Interviewer: A methionine sits in the middle of this site, on a helix lined with greasy side chains. It belongs to the target, a bacterial Gfo/Idh/MocA family oxidoreductase: MSKKIHVAIVGLGRVGGTFLKKLLASESKGIVIVAVAESNSDSPGIKLAKDNGIAAYEDVENLVEMGDKIDIIFELTGNMEARKSLRAAMVRTSNSHTVIAPEIMAFLIWDLVADGGELAVPERKQGY

The starting minibinder is: HFSEEVVEKFYNDPEGASSFLAAALVFLPIIKDADDGDDSEEAKKRKKRRKKAKKIIKKYAKKILKKLDKNPGYDGGKKLAKRVLEMLS

Backbone model:
Amino acid sequence: MSKKIHVAIVGLGRVGGTFLKKLLASESKGIVIVAVAESNSDSPGIKLAKDNGIAAYEDVENLVEMGDKIDIIFELTGNMEARKSLRAAMVRTSNSHTVIAPEIMAFLIWDLVADGGELAVPERKQGY
Amino acid sequence: HFSEEVVEKFYNDPEGASSFLAAALVFLPIIKDADDGDDSEEAKKRKKRRKKAKKIIKKYAKKILKKLDKNPGYDGGKKLAKRVLEMLS
């Protein structure tokens, strides 16, 4: 028995878009991407999220409203104030369940196992 | 770059510790899949690094779980610690 870990992503620019692509290539690994938030509708990855049936929002408050249905939010904008605001929203809504992870933590683990550089996830299609 | 000294800094911060566990839970399976079916010498080196990384992650997941049990309000981090330990058992 395993319950999937529900993951959301904030920020689908170059880093967040690449992260989304890597996660989708590895689907069925005990995680599922349940939502993304990106304020710039032209950002890479918006189309990819929608094509894969993932809810795409412009406002991070939509993720906050999902509450403890989200296990992990990867905050990949690199914006410290956005990350602080999101953490404050967890306190405001009494959500002690959802873990907010900055992009540096993703790169830290990747660097530990893959010796630096780009995220190394198998791609199911060639190209970008 | 990563070392145990860097993990020690995150271990003392409950939010940092929780986010470390979140990244570990999500990325370890992805990286394992990247190496499956690859018998090159580079893949063998990555598998050895991954085995060492699993030991480090398991060690700190146990420490983090113990520390978070003393601190109410970090239920998500405690849950992720338990899931990481299940994954690495």
């Amino acid at each position: 028995m395993s319950k999937k870990i529900h993951v959301a992503i904030v920020g689908l620019g170059r880093v967040g878009g690449t992260f989304l692509k890597k996660l989708l290539a590895s689907e069925s690994k005990g995680i599922v991407i349940v939502a993304v938030a990106e304020s710039n509708s032209d950002s890479p990855g918006i189309k990819l999220a929608k094509d894969n049936g993932i809810a795409a929002y412009e406002d991070v408050e939509n993720l906050v409203e999902m509450g403890d249905k989200i296990d992990i939010i990867f905050e990949l904008t690199g914006n410290m104030e956005a990350r602080k605001s999101l953490r404050a929203a967890m306190v405001r809504t009494s959500n002690s369940h959802t873990v907010i992870a900055p992009e540096i933590m993703a790169f830290l683990i990747w660097d530990l196992v893959a010796d630096g550089g780009e995220l190394a996830v198998p791609e199911r299609k060639q190209g970008y | 770059h990563f070392s145990e000294e860097v993990v020690e800094k995150f271990y003392n911060d409950p939010e940092g510790a929780s986010s470390f566990l979140a990244a570990a839970l999500v990325f370890l399976p992805i990286i394992k899949d990247a190496d499956d079916g690859d018998d090159s010498e580079e893949a063998k080196k990555r598998k050895k690094r991954r085995k060492k990384a699993k030991k480090i992650i398991k060690k700190y997941a146990k420490k983090i779980l113990k520390k978070l049990d003393k601190n109410p309000g970090y239920d998500g981090g405690k849950k992720l610690a338990k899931r990481v330990l299940e994954m690495l058992s």

What kind of evidence do we have?

Designer: The structures and outcomes all come from prediction, with no binding measured. That methionine is the target's Met105, and the binder's second helix lies across it. Mutations are always in the binder, and each design is compared with the parent, the best design so far.

Interviewer: In the fourth helix, Lys79 forms a salt bridge with the target's Asp71 and touches His97. Does Lys79Glu bind more tightly?

Designer: No, predicted binding is essentially unchanged, and the parent stays. Glu79 makes no lasting contact, so the salt bridge seems dispensable.

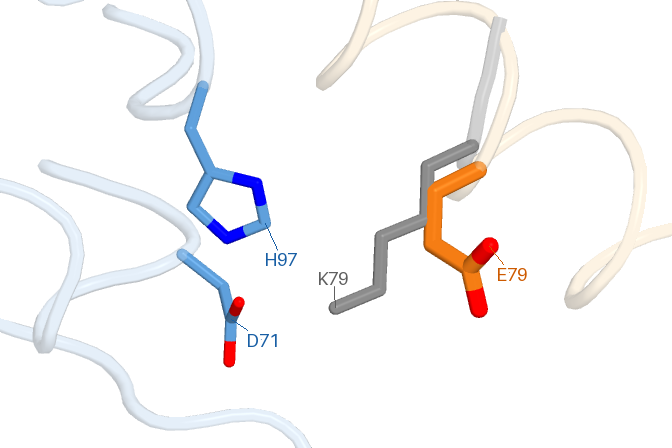
Lys79Glu beside the target's Asp71 and His97, with the old side chain gray, the new one orange and target residues blue. Here and below, any dashes link polar atoms that lie close in one sampled model; only those that persist from model to model count as bonds in the text.

Interviewer: In the second helix, Phe27 touches the target's Phe19, Ala106, Ile109 and Leu119, Ile30 its Leu23, and Ile31 its Trp110 and Val113. Would Phe27Val, Ile30Asp and Ile31Val together bind weaker or stronger?

Designer: Weaker, the prediction says. Val27 meets the target's Ile109, Trp110 and Val113, while Asp30 and Val31 only graze the surface. Smaller side chains and an added charge probably suit this hydrophobic patch poorly.

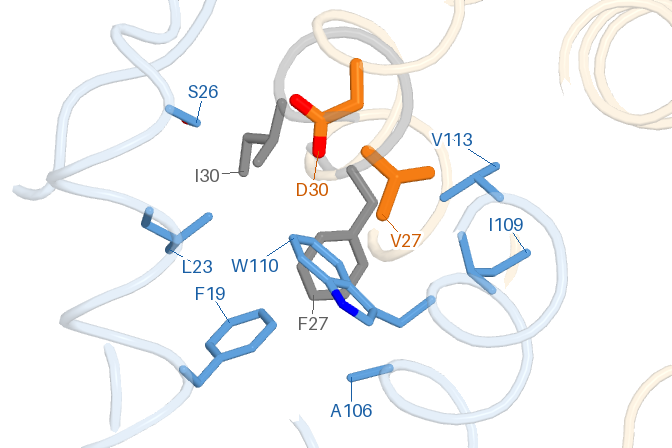
Phe27Val and Ile30Asp with target residues including Phe19, Leu23, Ile109 and Trp110.

Interviewer: How does Phe27Tyr, at that same ring, change binding?

Designer: It boosts predicted binding and becomes the parent. Tyr27 keeps the target's Phe19, Ala106 and Ile109 and trades Leu119 for Phe74. The ring may sit better, though no hydrogen bond appears to explain the hydroxyl's benefit.

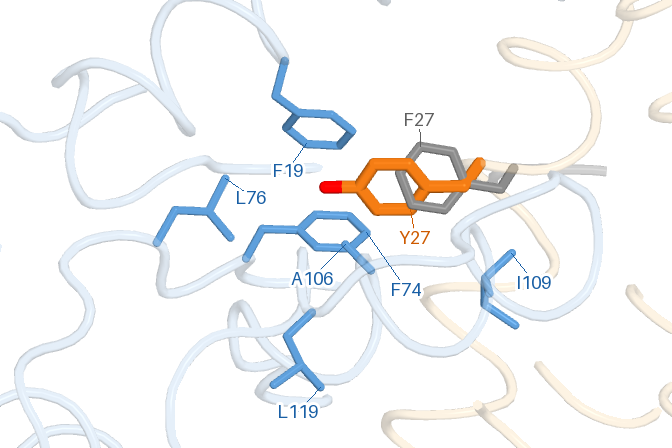
Phe27Tyr with target residues including Phe19, Phe74, Ala106 and Ile109.

Interviewer: Val26 touches the target's Phe19 and Phe74, and Arg83 touches its Ile5 and hydrogen-bonds to the Lys3 backbone. Is Val26Ile with Arg83Trp bad news?

Designer: No, it's predicted to be good news, and both carry forward. The pose shifts. Ile26 nestles among the target's Ile31, Ile72, Phe74 and Ile109, Trp83 covers Lys3, Lys4, Ile5 and Asp71, and the binder's Tyr27 leaves Phe19 and reaches Leu112. Either mutation could help by burying more surface.

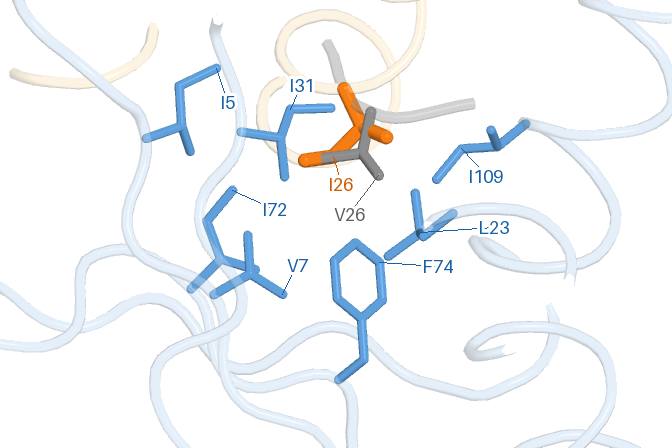
Val26Ile with target residues including Ile31, Ile72, Phe74 and Ile109.

Interviewer: Gly77 brushes the target's Val99, Lys79 pairs with its Asp71, and Leu80 rests on its Ile72 and Val99. Is a design with Gly77Ser, Lys79Tyr and Leu80Glu predicted to be better?

Designer: No, predicted far worse. Ser77 makes no lasting contact, Tyr79 hydrogen-bonds to the target's Lys3, and Glu80 keeps Val99 but loses Ile72. Since the salt bridge looks dispensable, I suspect the charge against those hydrophobic strands.

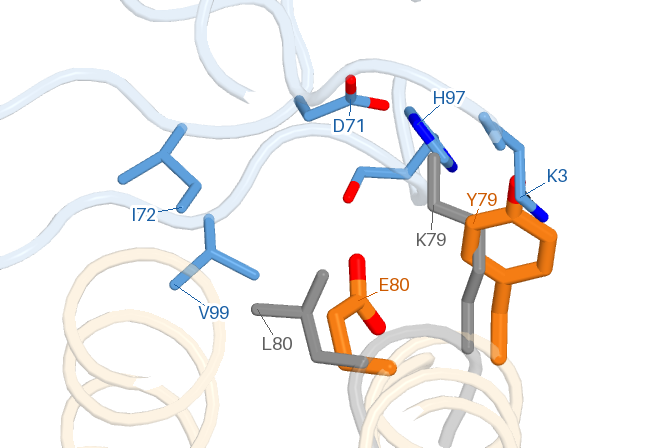
Leu80Glu and Lys79Tyr with the target's Lys3, Asp71, Ile72, His97 and Val99.

Interviewer: His1 skims the target's Gly117 and Leu119, while Ser18 and Leu80 share its Val99. Do His1Asn, Ser18Arg and Leu80Ser tighten binding?

Designer: No, modelled binding is much weaker. Asn1 stays marginal, Arg18 finds no stable partner, and Ser80 hardly reaches Val99. Arginine may be too long for its spot, and serine too small and polar to replace leucine.

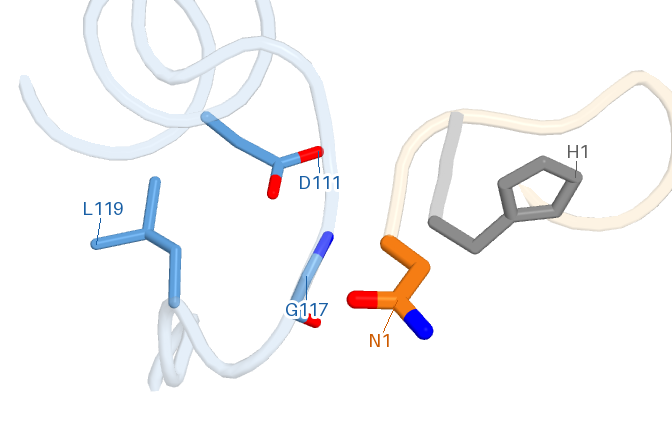
His1Asn with the target's Asp111, Gly117 and Leu119.

Interviewer: Phe20 lies against the target's Leu108, and Arg50, in the third helix, hydrogen-bonds to its Val113 backbone. Weaker or stronger with Phe20Met and Arg50Asn?

Designer: Much weaker, by the prediction. Met20 only grazes the target's Met105, and Asn50 loses contact. A flexible chain may replace the ring poorly, and asparagine is probably too short to reach; either could account for the drop.

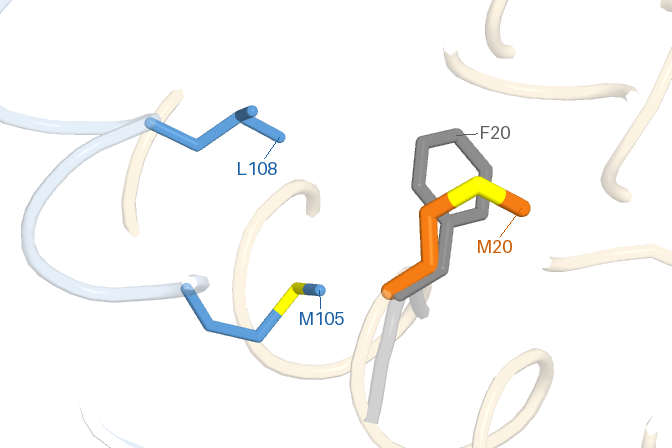
Phe20Met with the target's Met105 and Leu108.

Interviewer: Glu15 forms a salt bridge with the target's Arg87, Pro29 touches its Ile31, and Trp83 covers the area around its Ile5. What do Glu15Asp, Pro29Leu and Trp83Arg do?

Designer: They boost computed binding, giving a new parent. Asp15 keeps the bridge and adds the target's Tyr128, and Arg83 regains the Lys3 backbone. Leu29 spreads over the target's Ile5, Gly30 and Ile31, with a backbone hydrogen bond to Ser28. Leucine offers more hydrophobic reach and a backbone NH that proline lacks, which may help, but the credit is shared.

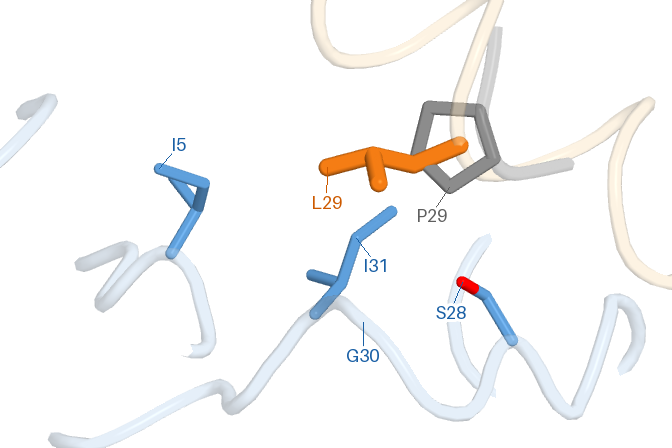
Pro29Leu with the target's Ile5, Ser28, Gly30 and Ile31.

Interviewer: Asp13, in a loop, touches the target's Tyr128, and Ile26 sits in the pocket by its Phe74. Is Asp13Lys with Ile26Arg bad news?

Designer: Yes, very bad news in the prediction, and the parent stays. The binder has no reliable placement, so I can't describe new contacts. Burying arginine in a hydrophobic pocket is the likelier cause, though the charge reversal may contribute.

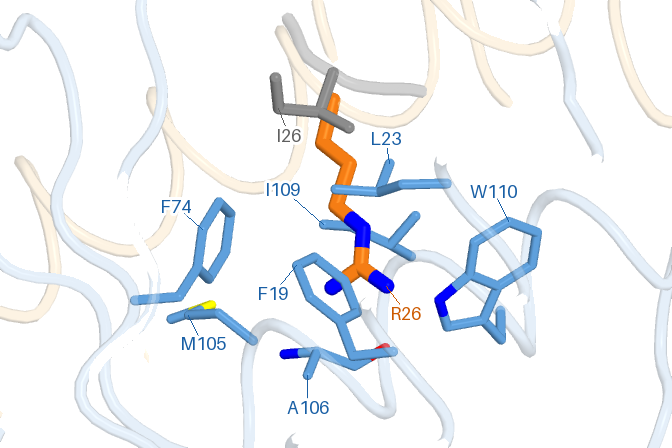
Ile26Arg, laid onto the earlier design's pose, with target residues including Phe19, Phe74 and Ile109.

Interviewer: Phe10, in the first helix, covers the target's Ile104, Met105 and Tyr128. Asp15 meets its Arg87 and Tyr128, and Ala23 its Met105 and Ile109. Are Phe10Leu, Asp15Glu and Ala23Leu predicted to do better?

Designer: No, predicted worse. Leu10 keeps only Met105, and Glu15 holds the bridge but loses Tyr128. Leu23 adds the target's Leu108 as the binder's Phe2 and Phe20 lose it. Both lost ring coverage and crowding are plausible.

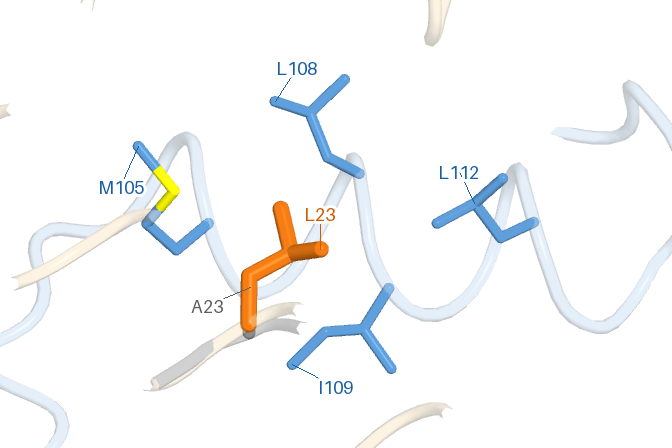
Ala23Leu with the target's Met105, Leu108, Ile109 and Leu112.

Interviewer: Ile30 now touches the target's Ser26, Trp110 and Val113, and Arg83 holds its Lys3 backbone. Does Ile30Gln with Arg83Lys bind more tightly?

Designer: No, predicted binding is about the same, so neither is kept. Gln30 lies against the target's Leu23 and Ser26, and Lys83 against Ile5. Both positions seem to tolerate a long side chain with a polar tip.

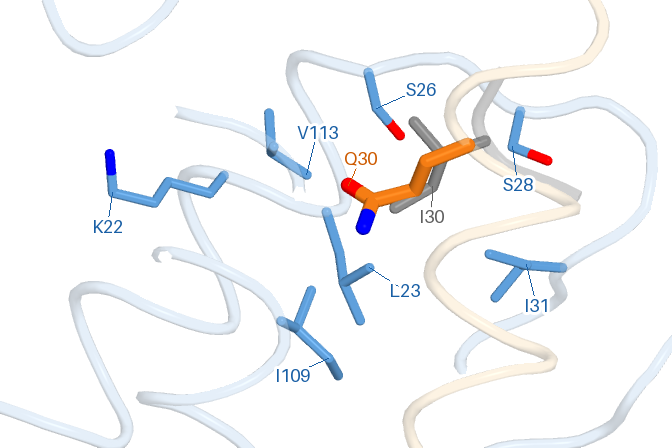
Ile30Gln with target residues including Leu23, Ser26 and Val113.

Interviewer: Ala22 faces the target's Ile72. Would Ala22Leu bind weaker or stronger?

Designer: Far weaker, according to the prediction. Leu22 reaches the target's Ile5, Ile72 and Val99, yet the binder's Ser19 loses Ala101 and its Asp15 sits less snugly against Arg87. The extra bulk probably wedges the helix out of position, so added contacts need not mean a better fit.

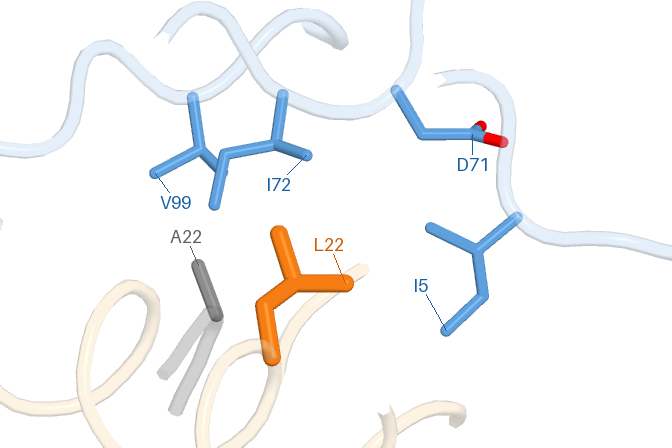
Ala22Leu with the target's Ile5, Asp71, Ile72 and Val99.

Interviewer: Ala22 and Leu80 both touch the target's Ile72, and Arg83 its Lys3 backbone. How do Ala22Gln, Leu80Phe and Arg83His change binding?

Designer: They erode predicted binding severely, leaving no trustworthy pose. Crowding at position 22 would fit the leucine result, and a ring at 80 might add to it, but the effects can't be separated.

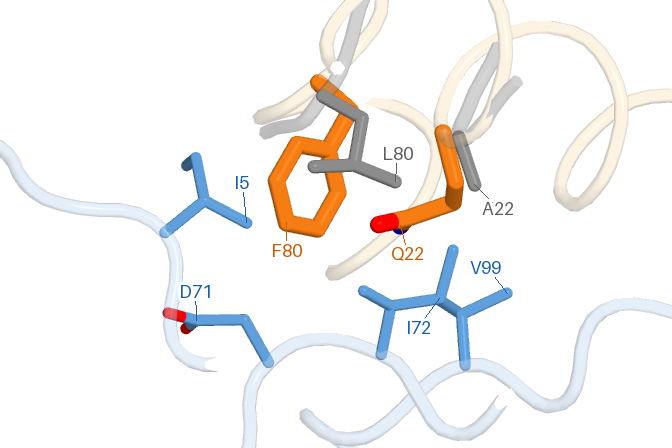
Ala22Gln and Leu80Phe with the target's Ile5, Asp71, Ile72 and Val99.

Interviewer: His1 brushes the target's Asp111 and Leu119, and Tyr27 now lies on its Leu112 and Val113. Is His1Lys with Tyr27Leu bad news?

Designer: Yes, predicted binding falls. Lys1 only skims Asp111, and Leu27 keeps Leu112 but loses Val113. With position 1 so peripheral, the missing ring is the likelier cause.

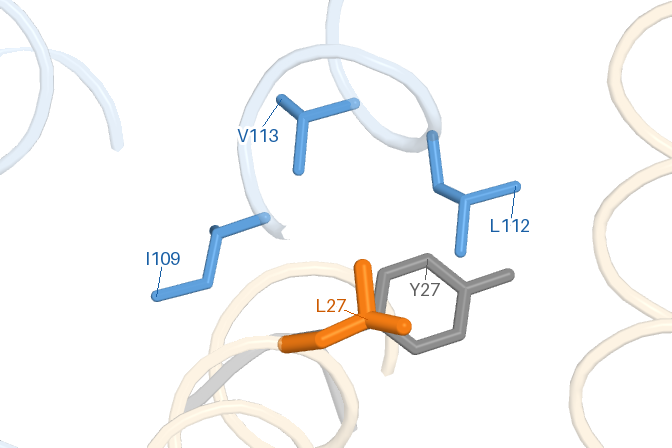
Tyr27Leu with the target's Ile109, Leu112 and Val113.

Interviewer: Leu29 covers the target's Ile5, Gly30 and Ile31, Leu80 its Ile72 and Val99, and Arg83 bonds to its Lys3. Are Leu29Gln, Leu80Arg and Arg83Gln predicted to do better?

Designer: No, predicted much worse. Gln29 keeps those neighbors but loses the bond to the target's Ser28. Arg80 gives up Ile72 and bonds to the His97 backbone, while Gln83 loses contact. Polar groups probably repay little of the lost hydrophobic burial.

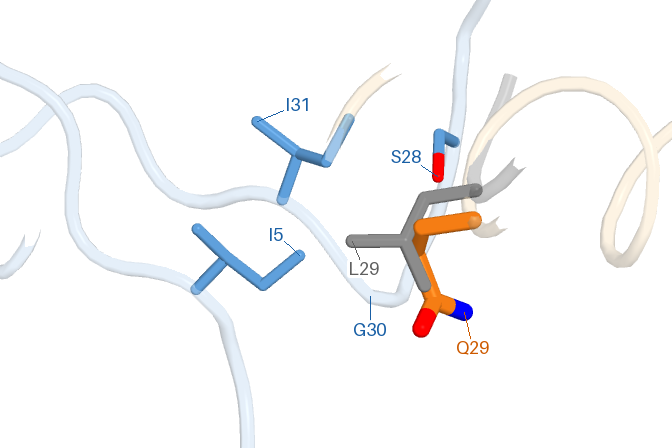
Leu29Gln with the target's Ile5, Ser28, Gly30 and Ile31.

Interviewer: Ile26 is surrounded by the target's Ile31, Ile72, Phe74 and Ile109. Does Ile26Leu bind more tightly?

Designer: No, computed binding is essentially unchanged, and isoleucine stays. Leu26 trades the target's Ile72 for Val7 and keeps the rest. The pocket appears to accept either shape at this size and greasiness.

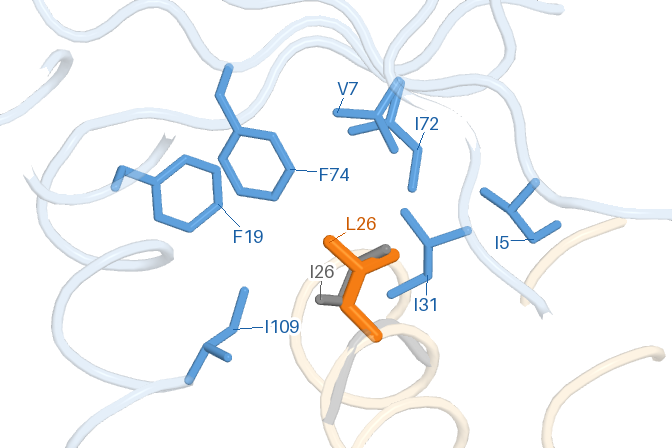
Ile26Leu with target residues including Val7, Ile31, Ile72, Phe74 and Ile109.

Interviewer: Leu25 touches the target's Ile5, and Asp75 hydrogen-bonds to its Ser96, partly backbone to backbone. Weaker or stronger with Leu25Val and Asp75His?

Designer: Probably neither; the predictions are roughly equal, and the parent stays. Val25 only brushes the target's Ile5 and Ile72. His75 keeps the backbone bond to Ser96, which may explain why the side chain seems to matter little.

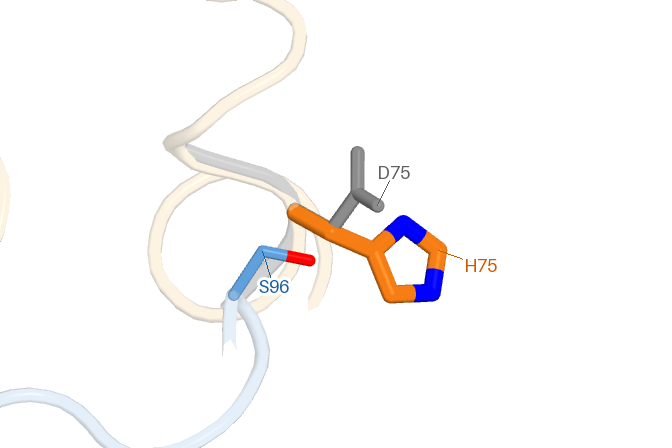
Asp75His with the target's Ser96.

Interviewer: Glu8 has no regular target partner, while Leu29 covers the target's Ile5, Gly30 and Ile31 and bonds to Ser28. What do Glu8Met and Leu29Pro do?

Designer: They erode modelled binding. Met8 finds no partner either, and Pro29 keeps only the target's Ile31, losing the backbone bond. That points to position 29 and supports leucine's part in the earlier gain.

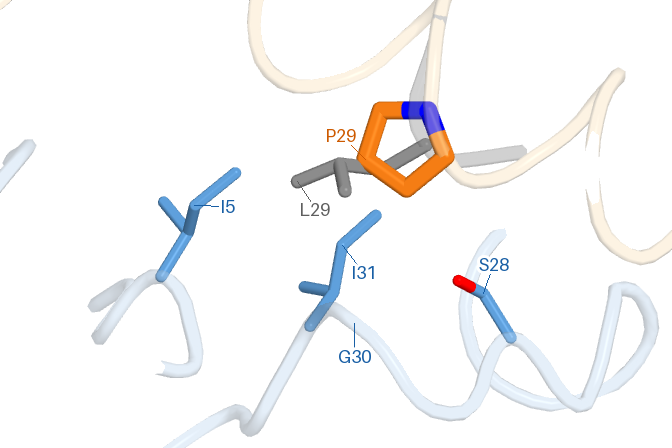
Leu29Pro with the target's Ile5, Ser28, Gly30 and Ile31.

Interviewer: Lys9 grazes the target's Tyr128, Gly76 bonds backbone to backbone with its Ser96, and Arg83 holds its Lys3. Are Lys9Glu, Gly76Met and Arg83Asn bad news?

Designer: Yes, predicted binding drops sharply. Glu9 stays marginal and Asn83 loses contact. Met76 touches the target's His97 and Val99, but the backbone bonds from binder positions 75 and 76 to Ser96 disappear. Glycine may be what allows that close approach.

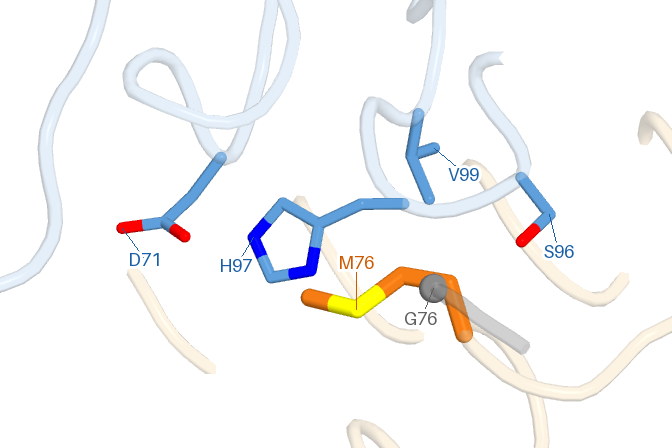
Gly76Met with the target's Asp71, Ser96, His97 and Val99.

Interviewer: Which design comes out best overall?

Designer: The one carrying Glu15Asp, Val26Ile, Phe27Tyr and Pro29Leu, with Arg83 restored. It is predicted to bind far better than the start, with a confidently modelled interface: HFSEEVVEKFYNDPDGASSFLAAALIYLLIIKDADDGDDSEEAKKRKKRRKKAKKIIKKYAKKILKKLDKNPGYDGGKKLAKRVLEMLS

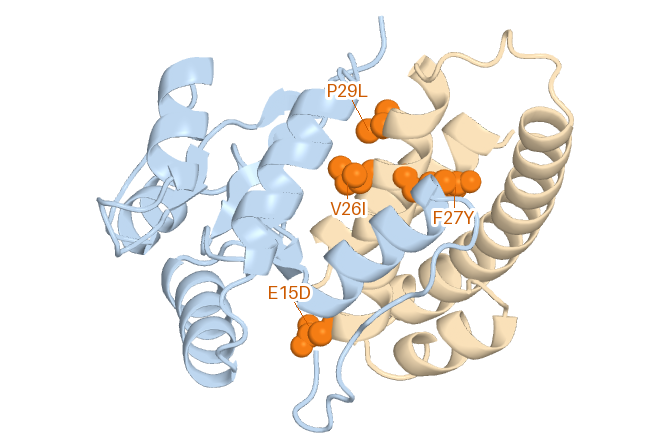
The final complex, with the target pale blue, the binder pale orange and side chains that differ from the start as orange spheres.

Interviewer: So what does this target want from a binder?

Designer: The predictions favor a closely fitted hydrophobic face on the second helix. That means isoleucine or leucine at 26 for the pocket by the target's Phe74, tyrosine at 27 against its Leu112 and Val113, and leucine at 29 over its Ile5 and Ile31. Position 22 should stay small against the target's Ile72.

On evidence from combined mutations, they also favor the binder's Phe10 and Phe20 over the Met105 helix, small residues at 18 and 23, Leu80 against the target's strands, and Gly76 beside its Ser96. Around the rim, the best design places an acid at 15 by the target's Arg87 and arginines near its Asp115, while binder positions 25, 30, 75 and 79 look more forgiving. The things to avoid are charge in the hydrophobic center, bulk where the backbones come close, proline at 29 and the loss of aromatic rings.